The target is the protein with UniProt accession Q10081.

Target sequence: MSNLEFVYKYFNSLDVKELYDIYLLRTNVFVVEQKCAYPEVDEIDLKCGHLMLRNANGKLVAYARLIPEQQQTVRIGRVVVDPDERKNGYGRKLMLQALETSKQEFSSSKTFVLSSQEYAQPLYRSVGFKKCSDAYLEDGIPHVEMRLEL

Starting antibody Fv, numbered sequentially along each chain: VH: QVQLVQSGAEVKKPGSSVKVSCKASGYTFTDYYMHWVRQAPGQGLEWIGAIDPSDSYTDYNQKFKGRATITADKSTSTAYMELSSLRSEDTAVYYCAREWEDTYMVPFDYWGQGTLVTVSS VL: QIQLTQSPSSLSASVGDRVTITCSASQSISYMYWYQQKPGKAPKAWIYDASSLESGVPSRFSGSGSGTDYTLTISSLQPEDFATYYCQQYSSYPLTFGGGTKVEIK

This is the structural model for those sequences.
Amino acid sequence: MSNLEFVYKYFNSLDVKELYDIYLLRTNVFVVEQKCAYPEVDEIDLKCGHLMLRNANGKLVAYARLIPEQQQTVRIGRVVVDPDERKNGYGRKLMLQALETSKQEFSSSKTFVLSSQEYAQPLYRSVGFKKCSDAYLEDGIPHVEMRLEL
Amino acid sequence: QVQLVQSGAEVKKPGSSVKVSCKASGYTFTDYYMHWVRQAPGQGLEWIGAIDPSDSYTDYNQKFKGRATITADKSTSTAYMELSSLRSEDTAVYYCAREWEDTYMVPFDYWGQGTLVTVSS
Amino acid sequence: QIQLTQSPSSLSASVGDRVTITCSASQSISYMYWYQQKPGKAPKAWIYDASSLESGVPSRFSGSGSGTDYTLTISSLQPEDFATYYCQQYSSYPLTFGGGTKVEIK
């Protein structure tokens, strides 16, 4: 039926087409669709892992980045699903794989964190994240910190 | 088939409380947020709040915080909204609505049939 | 909280007419959603993410816009399209809706 493939690479292992696909997806959603006026491409991309979900046709349908932090913590960021591929459950599949990949690639990790926009909290709760802060503004948009402990 | 079936219409006096129920079927109740929205006669839609039925986590519109209480019963797959200190302005049709849980989703894919609450002396 | 202003509040048009409904937000938002409501019925999801049609919505409907200004367009009005249409934002709590636009067939 669906023939989905997860691909995980550190920045230096990305080929130019993978990088293009990642930035096209991220900019189309975060910059164009959401109108988030902040630097979408940043230096964190150079030193983190990139998790890609591709369909049977090779289309990048979902993406997240995995950022190791201090104190045995991994931050999951830039969680995004292609607008034409929504309503297929790819957000939840991506998050479950992000947790599994983090355990494999950062074997000392015990804590997972993310900064969630208001609308995305239900997704993250569905995979075990819990709100751990009050709402705060990030570039004028309400966010909450969410955490999952192993 | 997903269904949200609400309790019947109610007539209440000012100062009393009402509790509207919303029974869910056809899906895993604890996997989806349940929202409450009302519509006064001749008016638009107004969001009251929401609950995550898996752990009873709630968010409220501040306009209703202190008067509205949203709860869920996992064993019967039923959400409830109670509104206290009723006044004539609370006369409205009250809807429950399910939120799809995937990122970038239509927020309310299924709605209950509505419950008319009339507040009059 | 984010105010949504719909225009017009009502309109009358003939079958086959092009109809445009606007929704303006008091500040920039990430996503606009549209609902169709017929008399005596609950609202139905119609357009999500500003421009994506819900399953079963006829292709004569379209949505567009970004930032603060959004539109819903019916390219060739049909008798079954007569309803009230509401816009909605989910960028910031509390969730808010526009005041609605009632579309009537002449």

All structures and effects described here are computational predictions, and none has been measured experimentally.

## Trial 1: heavy 54 and light 48

The pair heavy S54→Y/light Y48→E is predicted to impair binding relative to the starting design, which remains the baseline. Heavy S54 has no consistent target contact, whereas the framework residue light Y48 rests against target K87. A glutamate could in principle pair with that lysine, though it gives up the aromatic surface. The variant cannot be placed reliably on the target, however, so its contacts are unknown and neither replacement can be singled out.

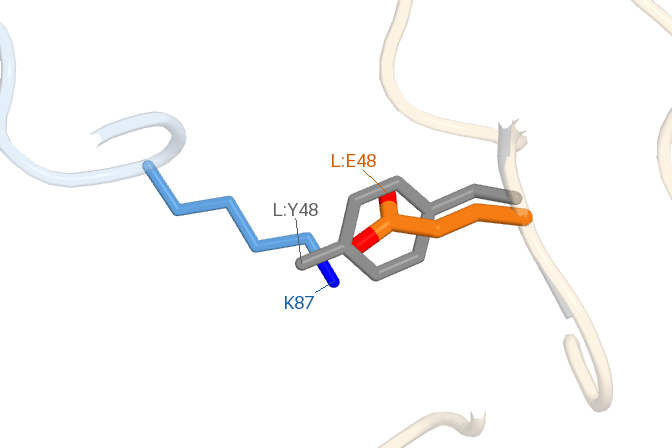
Light Y48→E beside target K87, with the old side chain in gray, the new one in orange and the target in blue. Here and below, any dashes link polar atoms that lie close in one sampled model; the discussion ignores those that don't recur across predictions.

## Trial 2: heavy 50 and light 49

With heavy A50→E/light D49→G, predicted binding is improved, and both replacements enter the baseline. In CDR-L2, light D49 forms a salt bridge with target R86 but also lies near the like-charged target E33. Glycine removes both interactions. In CDR-H2, heavy E50 just reaches target R125, where alanine makes no lasting contact.

Charge pairing also rearranges: heavy D52 switches from target R125 to K130, while heavy E99 and E101 gain bridges to target R125 and R92, respectively. Relief of repulsion and the new pairings may both contribute.

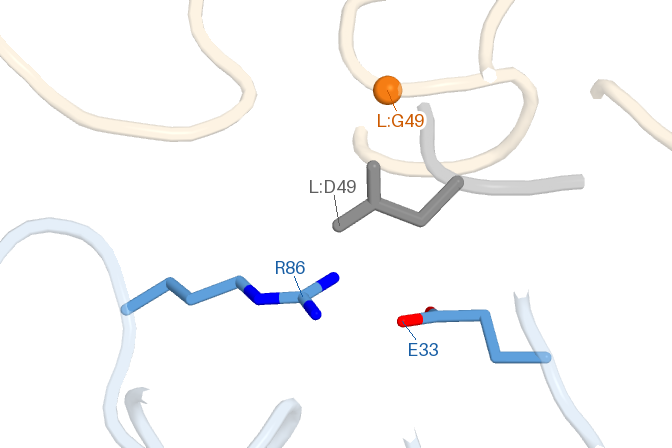
Light D49→G with target E33 and R86.

## Trial 3: heavy 99 and 101, light 30

Heavy E99→I/heavy E101→S/light S30→Y leaves predicted binding essentially unchanged, and the baseline stands. The two CDR-H3 replacements remove salt bridges to target R125 and R92. In CDR-L1, light S30 hydrogen-bonds to target Q117 and touches Y119, whereas tyrosine spreads over target Q34, Q117 and I141 and hydrogen-bonds to D139. The added surface may offset the lost charge pairs, although a shift in the binding pose complicates this reading.

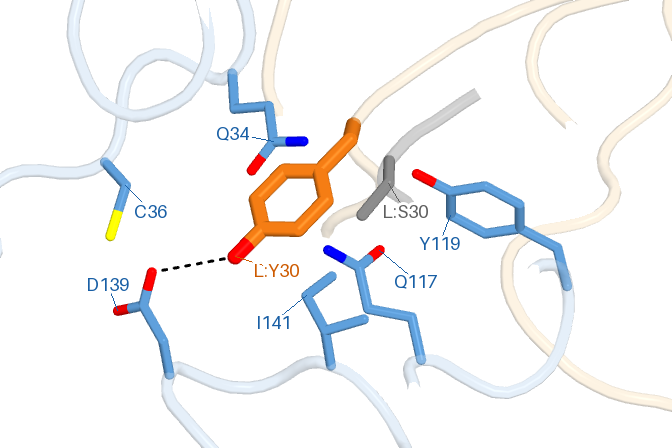
Light S30→Y among target Q34, Q117, Y119, D139 and I141.

## Trial 4: heavy 102, 103 and 104

After heavy D102→E/T103→L/Y104→W, predicted affinity rises slightly, and this variant becomes the baseline. Heavy D102 only grazes target K87, and the longer glutamate extends this faint contact to target N88 and G89. Heavy L103 keeps threonine's contacts with target Y119 and L123 and adds A120. Heavy W104 retains target R86 and also meets V80 and V81. Fuller coverage of nonpolar surface plausibly explains the small gain, but no single replacement can be credited.

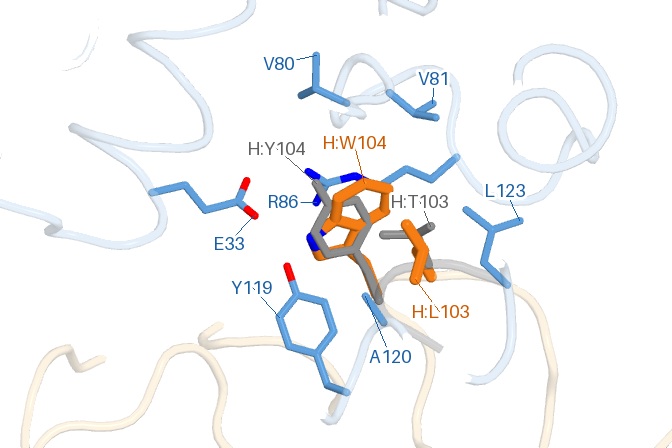
Heavy T103→L/Y104→W with target V80, V81, R86, Y119, A120 and L123.

## Trial 5: heavy 101 and light 90

For heavy E101→V/light Y90→D, the predicted effect is about neutral, so neither is retained. Valine at heavy 101 trades contact with target S126 for packing against P122 and a backbone hydrogen bond with L123. In CDR-L3, light D90 loses tyrosine's contact with target E118 but still touches target Y119 and keeps its backbone hydrogen bond to that residue. Such bonds need no particular side chain, which may help explain the tolerance even as the pose moves.

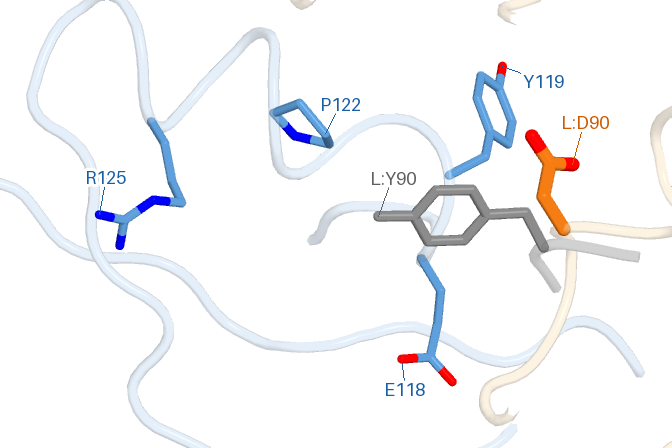
Light Y90→D with target E118, Y119, P122 and R125.

## Trial 6: heavy 105

Heavy M105→D makes no appreciable difference to predicted binding, and methionine stays. Both side chains lie against target K87, and aspartate adds a salt bridge to it, as does light E54 in this variant. Charged groups must shed water to pair, and that cost may cancel the benefit.

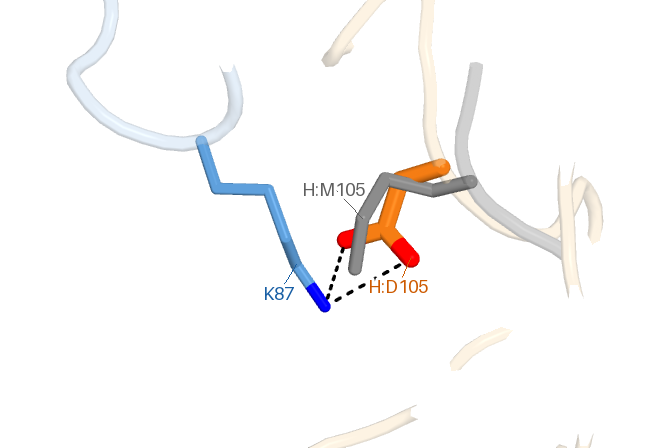
Heavy M105→D beside target K87.

## Trial 7: heavy 104 and light 30

Heavy W104→Y/light S30→T is predicted to improve binding greatly, and both are carried forward. The restored heavy Y104 gives up tryptophan's contact with target V80, keeps V81 and R86, adds V29 and Y119, and hydrogen-bonds to the V81 backbone. Light T30 preserves serine's hydrogen bond to target Q117 and its contact with Y119 while also reaching Q34.

Tyrosine may suit this site because its ring covers nonpolar groups while its hydroxyl can engage the backbone, and threonine adds a methyl group without sacrificing a hydroxyl. The two contributions cannot be separated.

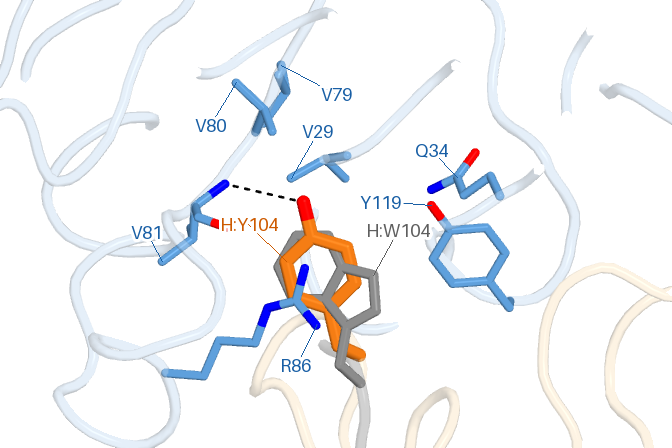
Heavy W104→Y among target V29, V80, V81, R86 and Y119.

## Trial 8: light 31

With light Y31→V, predicted affinity falls, and the baseline keeps its tyrosine. Light Y31 lies against target E33, Q34 and Y119 and hydrogen-bonds to the first two. Valine, shorter and without a hydroxyl, reaches only target Y119. Losing these contacts probably accounts for the decline, although several heavy-chain salt bridges also disappear.

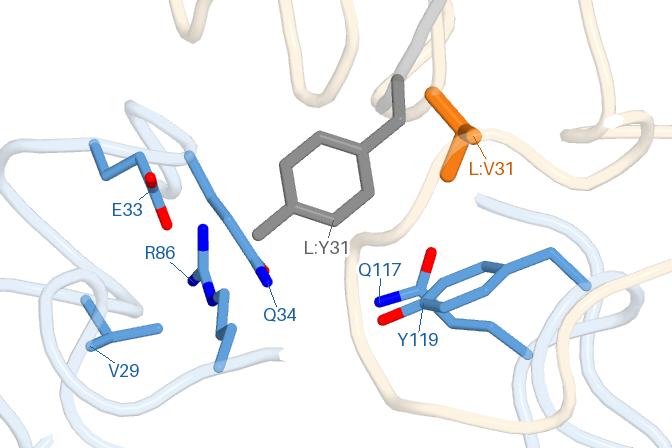
Light Y31→V with target E33, Q34 and Y119.

## Trial 9: heavy 33 and 101

The predicted effect of heavy Y33→W/E101→Y is positive, and the pair joins the baseline. In CDR-H1, heavy Y33 touches only target R125, while the larger tryptophan also covers Q121 and P122. Heavy Y101 forfeits glutamate's salt bridge to target R92 but lies against R92, P122, L123 and S126, with a backbone hydrogen bond to L123. Meanwhile, heavy D52 and D55 take over from heavy E50 and E99 as the partners of target R125.

This helical surface appears to favor broad rings. That would fit the lack of gain in the variants with serine or valine at heavy 101, although the position is never varied alone.

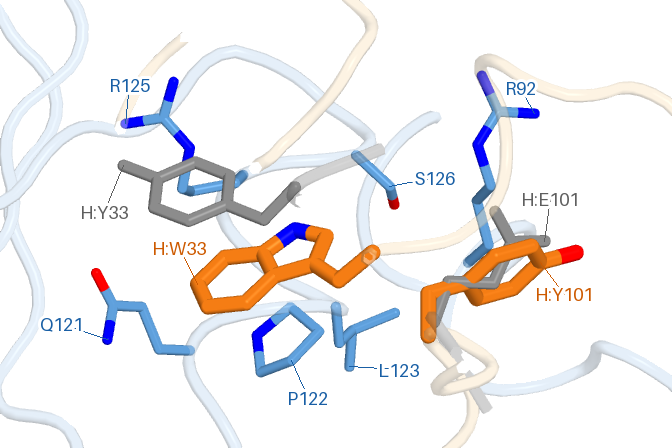
Heavy Y33→W/E101→Y with target R92, Q121, P122, L123, R125 and S126.

## Trial 10: heavy 103

Under heavy L103→F, predicted binding is effectively unchanged, and leucine remains. Phenylalanine keeps leucine's contacts with target A120 and L123 and adds V79 and Y119, while heavy W100 loses touch with target K87. The site seems to accept either hydrophobic side chain without rewarding extra bulk.

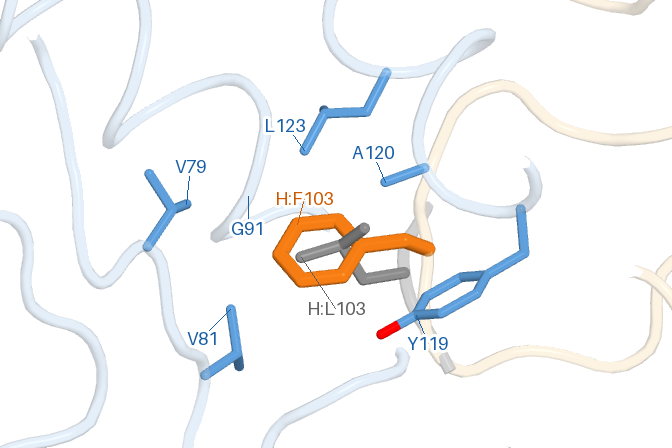
Heavy L103→F among target V79, Y119, A120 and L123.

## Trial 11: heavy 103 and 105, light 28

When heavy L103→F/heavy M105→D/light S28→Y are combined, predicted binding is reduced, and none is adopted. Heavy F103 again widens its contacts, now including target V81. Heavy D105 bridges to target K87 but lacks the contact that methionine makes with target R86 in this baseline. Light S28 merely brushes target I141, whereas tyrosine rests on target C36 and I141 and hydrogen-bonds to the Q34 backbone.

Elsewhere, heavy Y104 loses target V29, and light T30 no longer packs against target Q117. These losses may matter, but the contacts do not clearly explain the result.

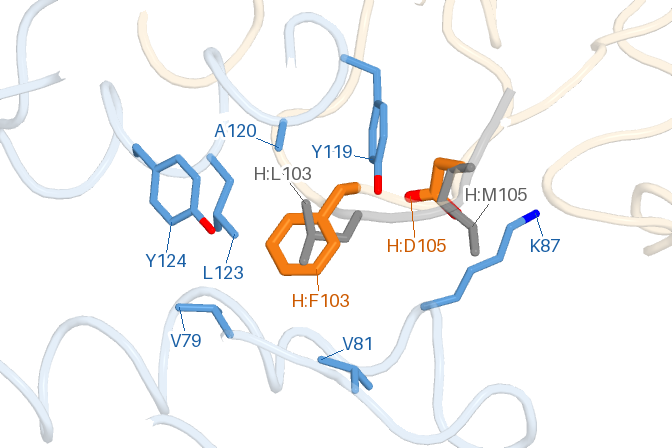
Heavy L103→F/M105→D with target V79, V81, K87, Y119, A120 and L123.

## Trial 12: light 28

Light S28→Y alone leaves predicted affinity about level, so the baseline is retained. Tyrosine turns serine's marginal contact with target I141 into packing and hydrogen-bonds to the backbone of target Q34 and K35. These bonds may simply substitute for bonds to water. By itself, this replacement does not reproduce the decline in trial 11.

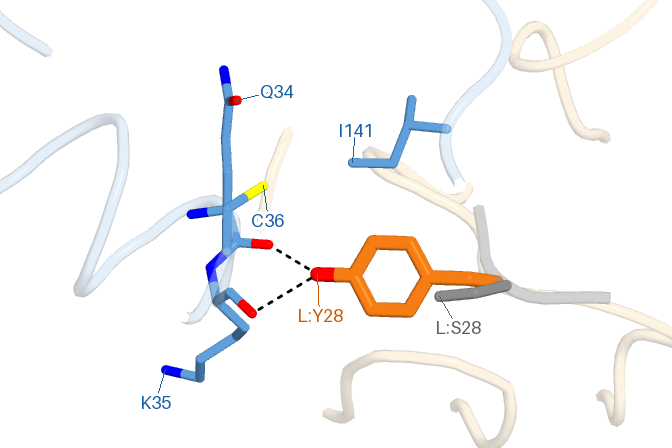
Light S28→Y with target Q34, K35, C36 and I141.

## Trial 13: heavy 102

Heavy E102→V is predicted to impair binding and is not kept. In the current baseline, the glutamate lies against target G89 and G91 and hydrogen-bonds to the G91 backbone. Valine makes only a glancing contact with target R86, and heavy W33 also loses target Q121 and P122. Glycines leave the backbone accessible, which probably suits a flexible hydrogen-bond acceptor better than a short, branched, nonpolar side chain.

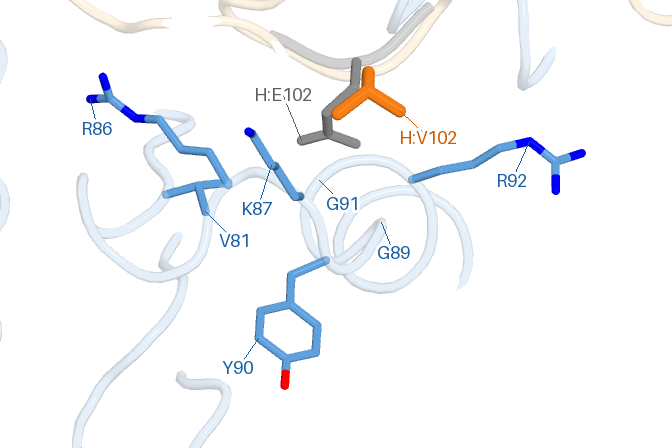
Heavy E102→V near target R86, G89 and G91.

## Trial 14: heavy 103 and 106, light 28

With heavy L103→F/heavy V106→T/light S28→Y, predicted binding is roughly unchanged, and the baseline holds. Heavy F103 adds target V79, V81 and Y119 to leucine's contacts, and light Y28 repeats its interactions from trial 12. Neither residue at heavy 106 engages the target consistently.

The comparison with trial 11 suggests that heavy D105 is unfavorable in that combination, despite being neutral on an earlier baseline. This inference is tentative, because the two variants also differ at heavy 106.

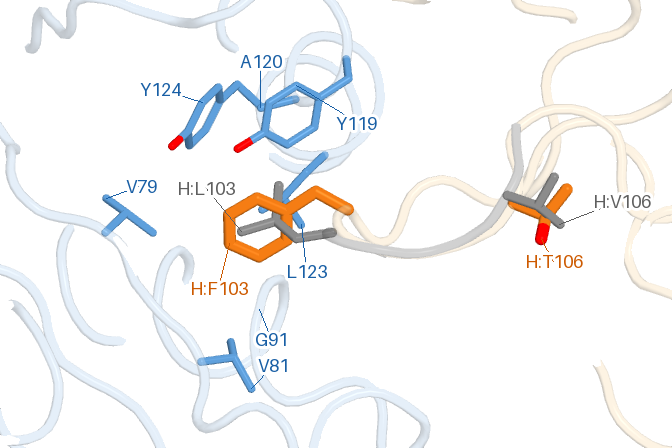
Heavy L103→F/V106→T with target V79, V81, Y119, A120 and L123.

## The resulting design and the target's preferences

The best design is the baseline established in trial 9, whose predicted binding is greatly improved over the start. It carries heavy Y33→W/A50→E/E101→Y/D102→E/T103→L and light S30→T/D49→G, and its interface is modelled with confidence.

Final sequence: VH: QVQLVQSGAEVKKPGSSVKVSCKASGYTFTDYWMHWVRQAPGQGLEWIGEIDPSDSYTDYNQKFKGRATITADKSTSTAYMELSSLRSEDTAVYYCAREWYELYMVPFDYWGQGTLVTVSS VL: QIQLTQSPSSLSASVGDRVTITCSASQSITYMYWYQQKPGKAPKAWIYGASSLESGVPSRFSGSGSGTDYTLTISSLQPEDFATYYCQQYSSYPLTFGGGTKVEIK

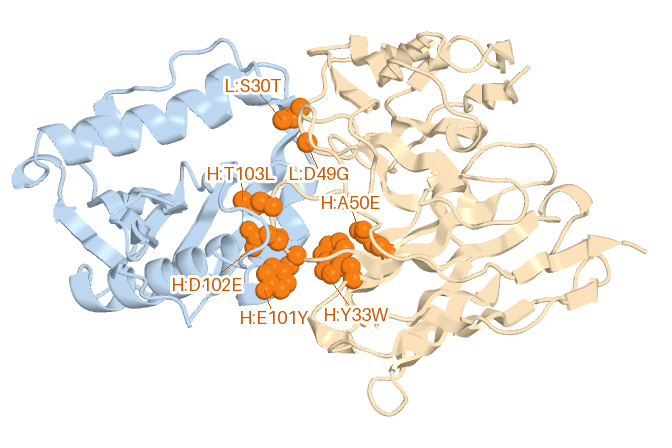
The final complex, with the target in pale blue, the binder in pale orange and the side chains that differ from the start as orange spheres.

The predictions favor broad aromatic side chains at heavy 33 and 101 over the target helix from Q121 to S126, with acidic heavy D52 and D55 paired to target R125. Along CDR-H3, they favor glutamate at heavy 102 against the target G91 backbone, leucine or phenylalanine at heavy 103 against target A120 and L123, and tyrosine at heavy 104 against target V29, V81 and R86. On the light chain, the preferred design presents T30 to target Q117 and Y31 to target E33, Q34 and Y119, with no acid at light 49 near target E33. Single replacements support the importance of heavy E102 and light Y31, whereas the gains all come from grouped replacements.

The predictions argue against valine at either of those two hydrogen-bonding positions and, less certainly, against tryptophan at heavy 104, aspartate at heavy 105 in combination with bulkier residues at heavy 103 and light 28, and the pair heavy S54→Y/light Y48→E. Extra contacts alone, whether at light 28, heavy 103 or heavy 105, bring no predicted gain in affinity.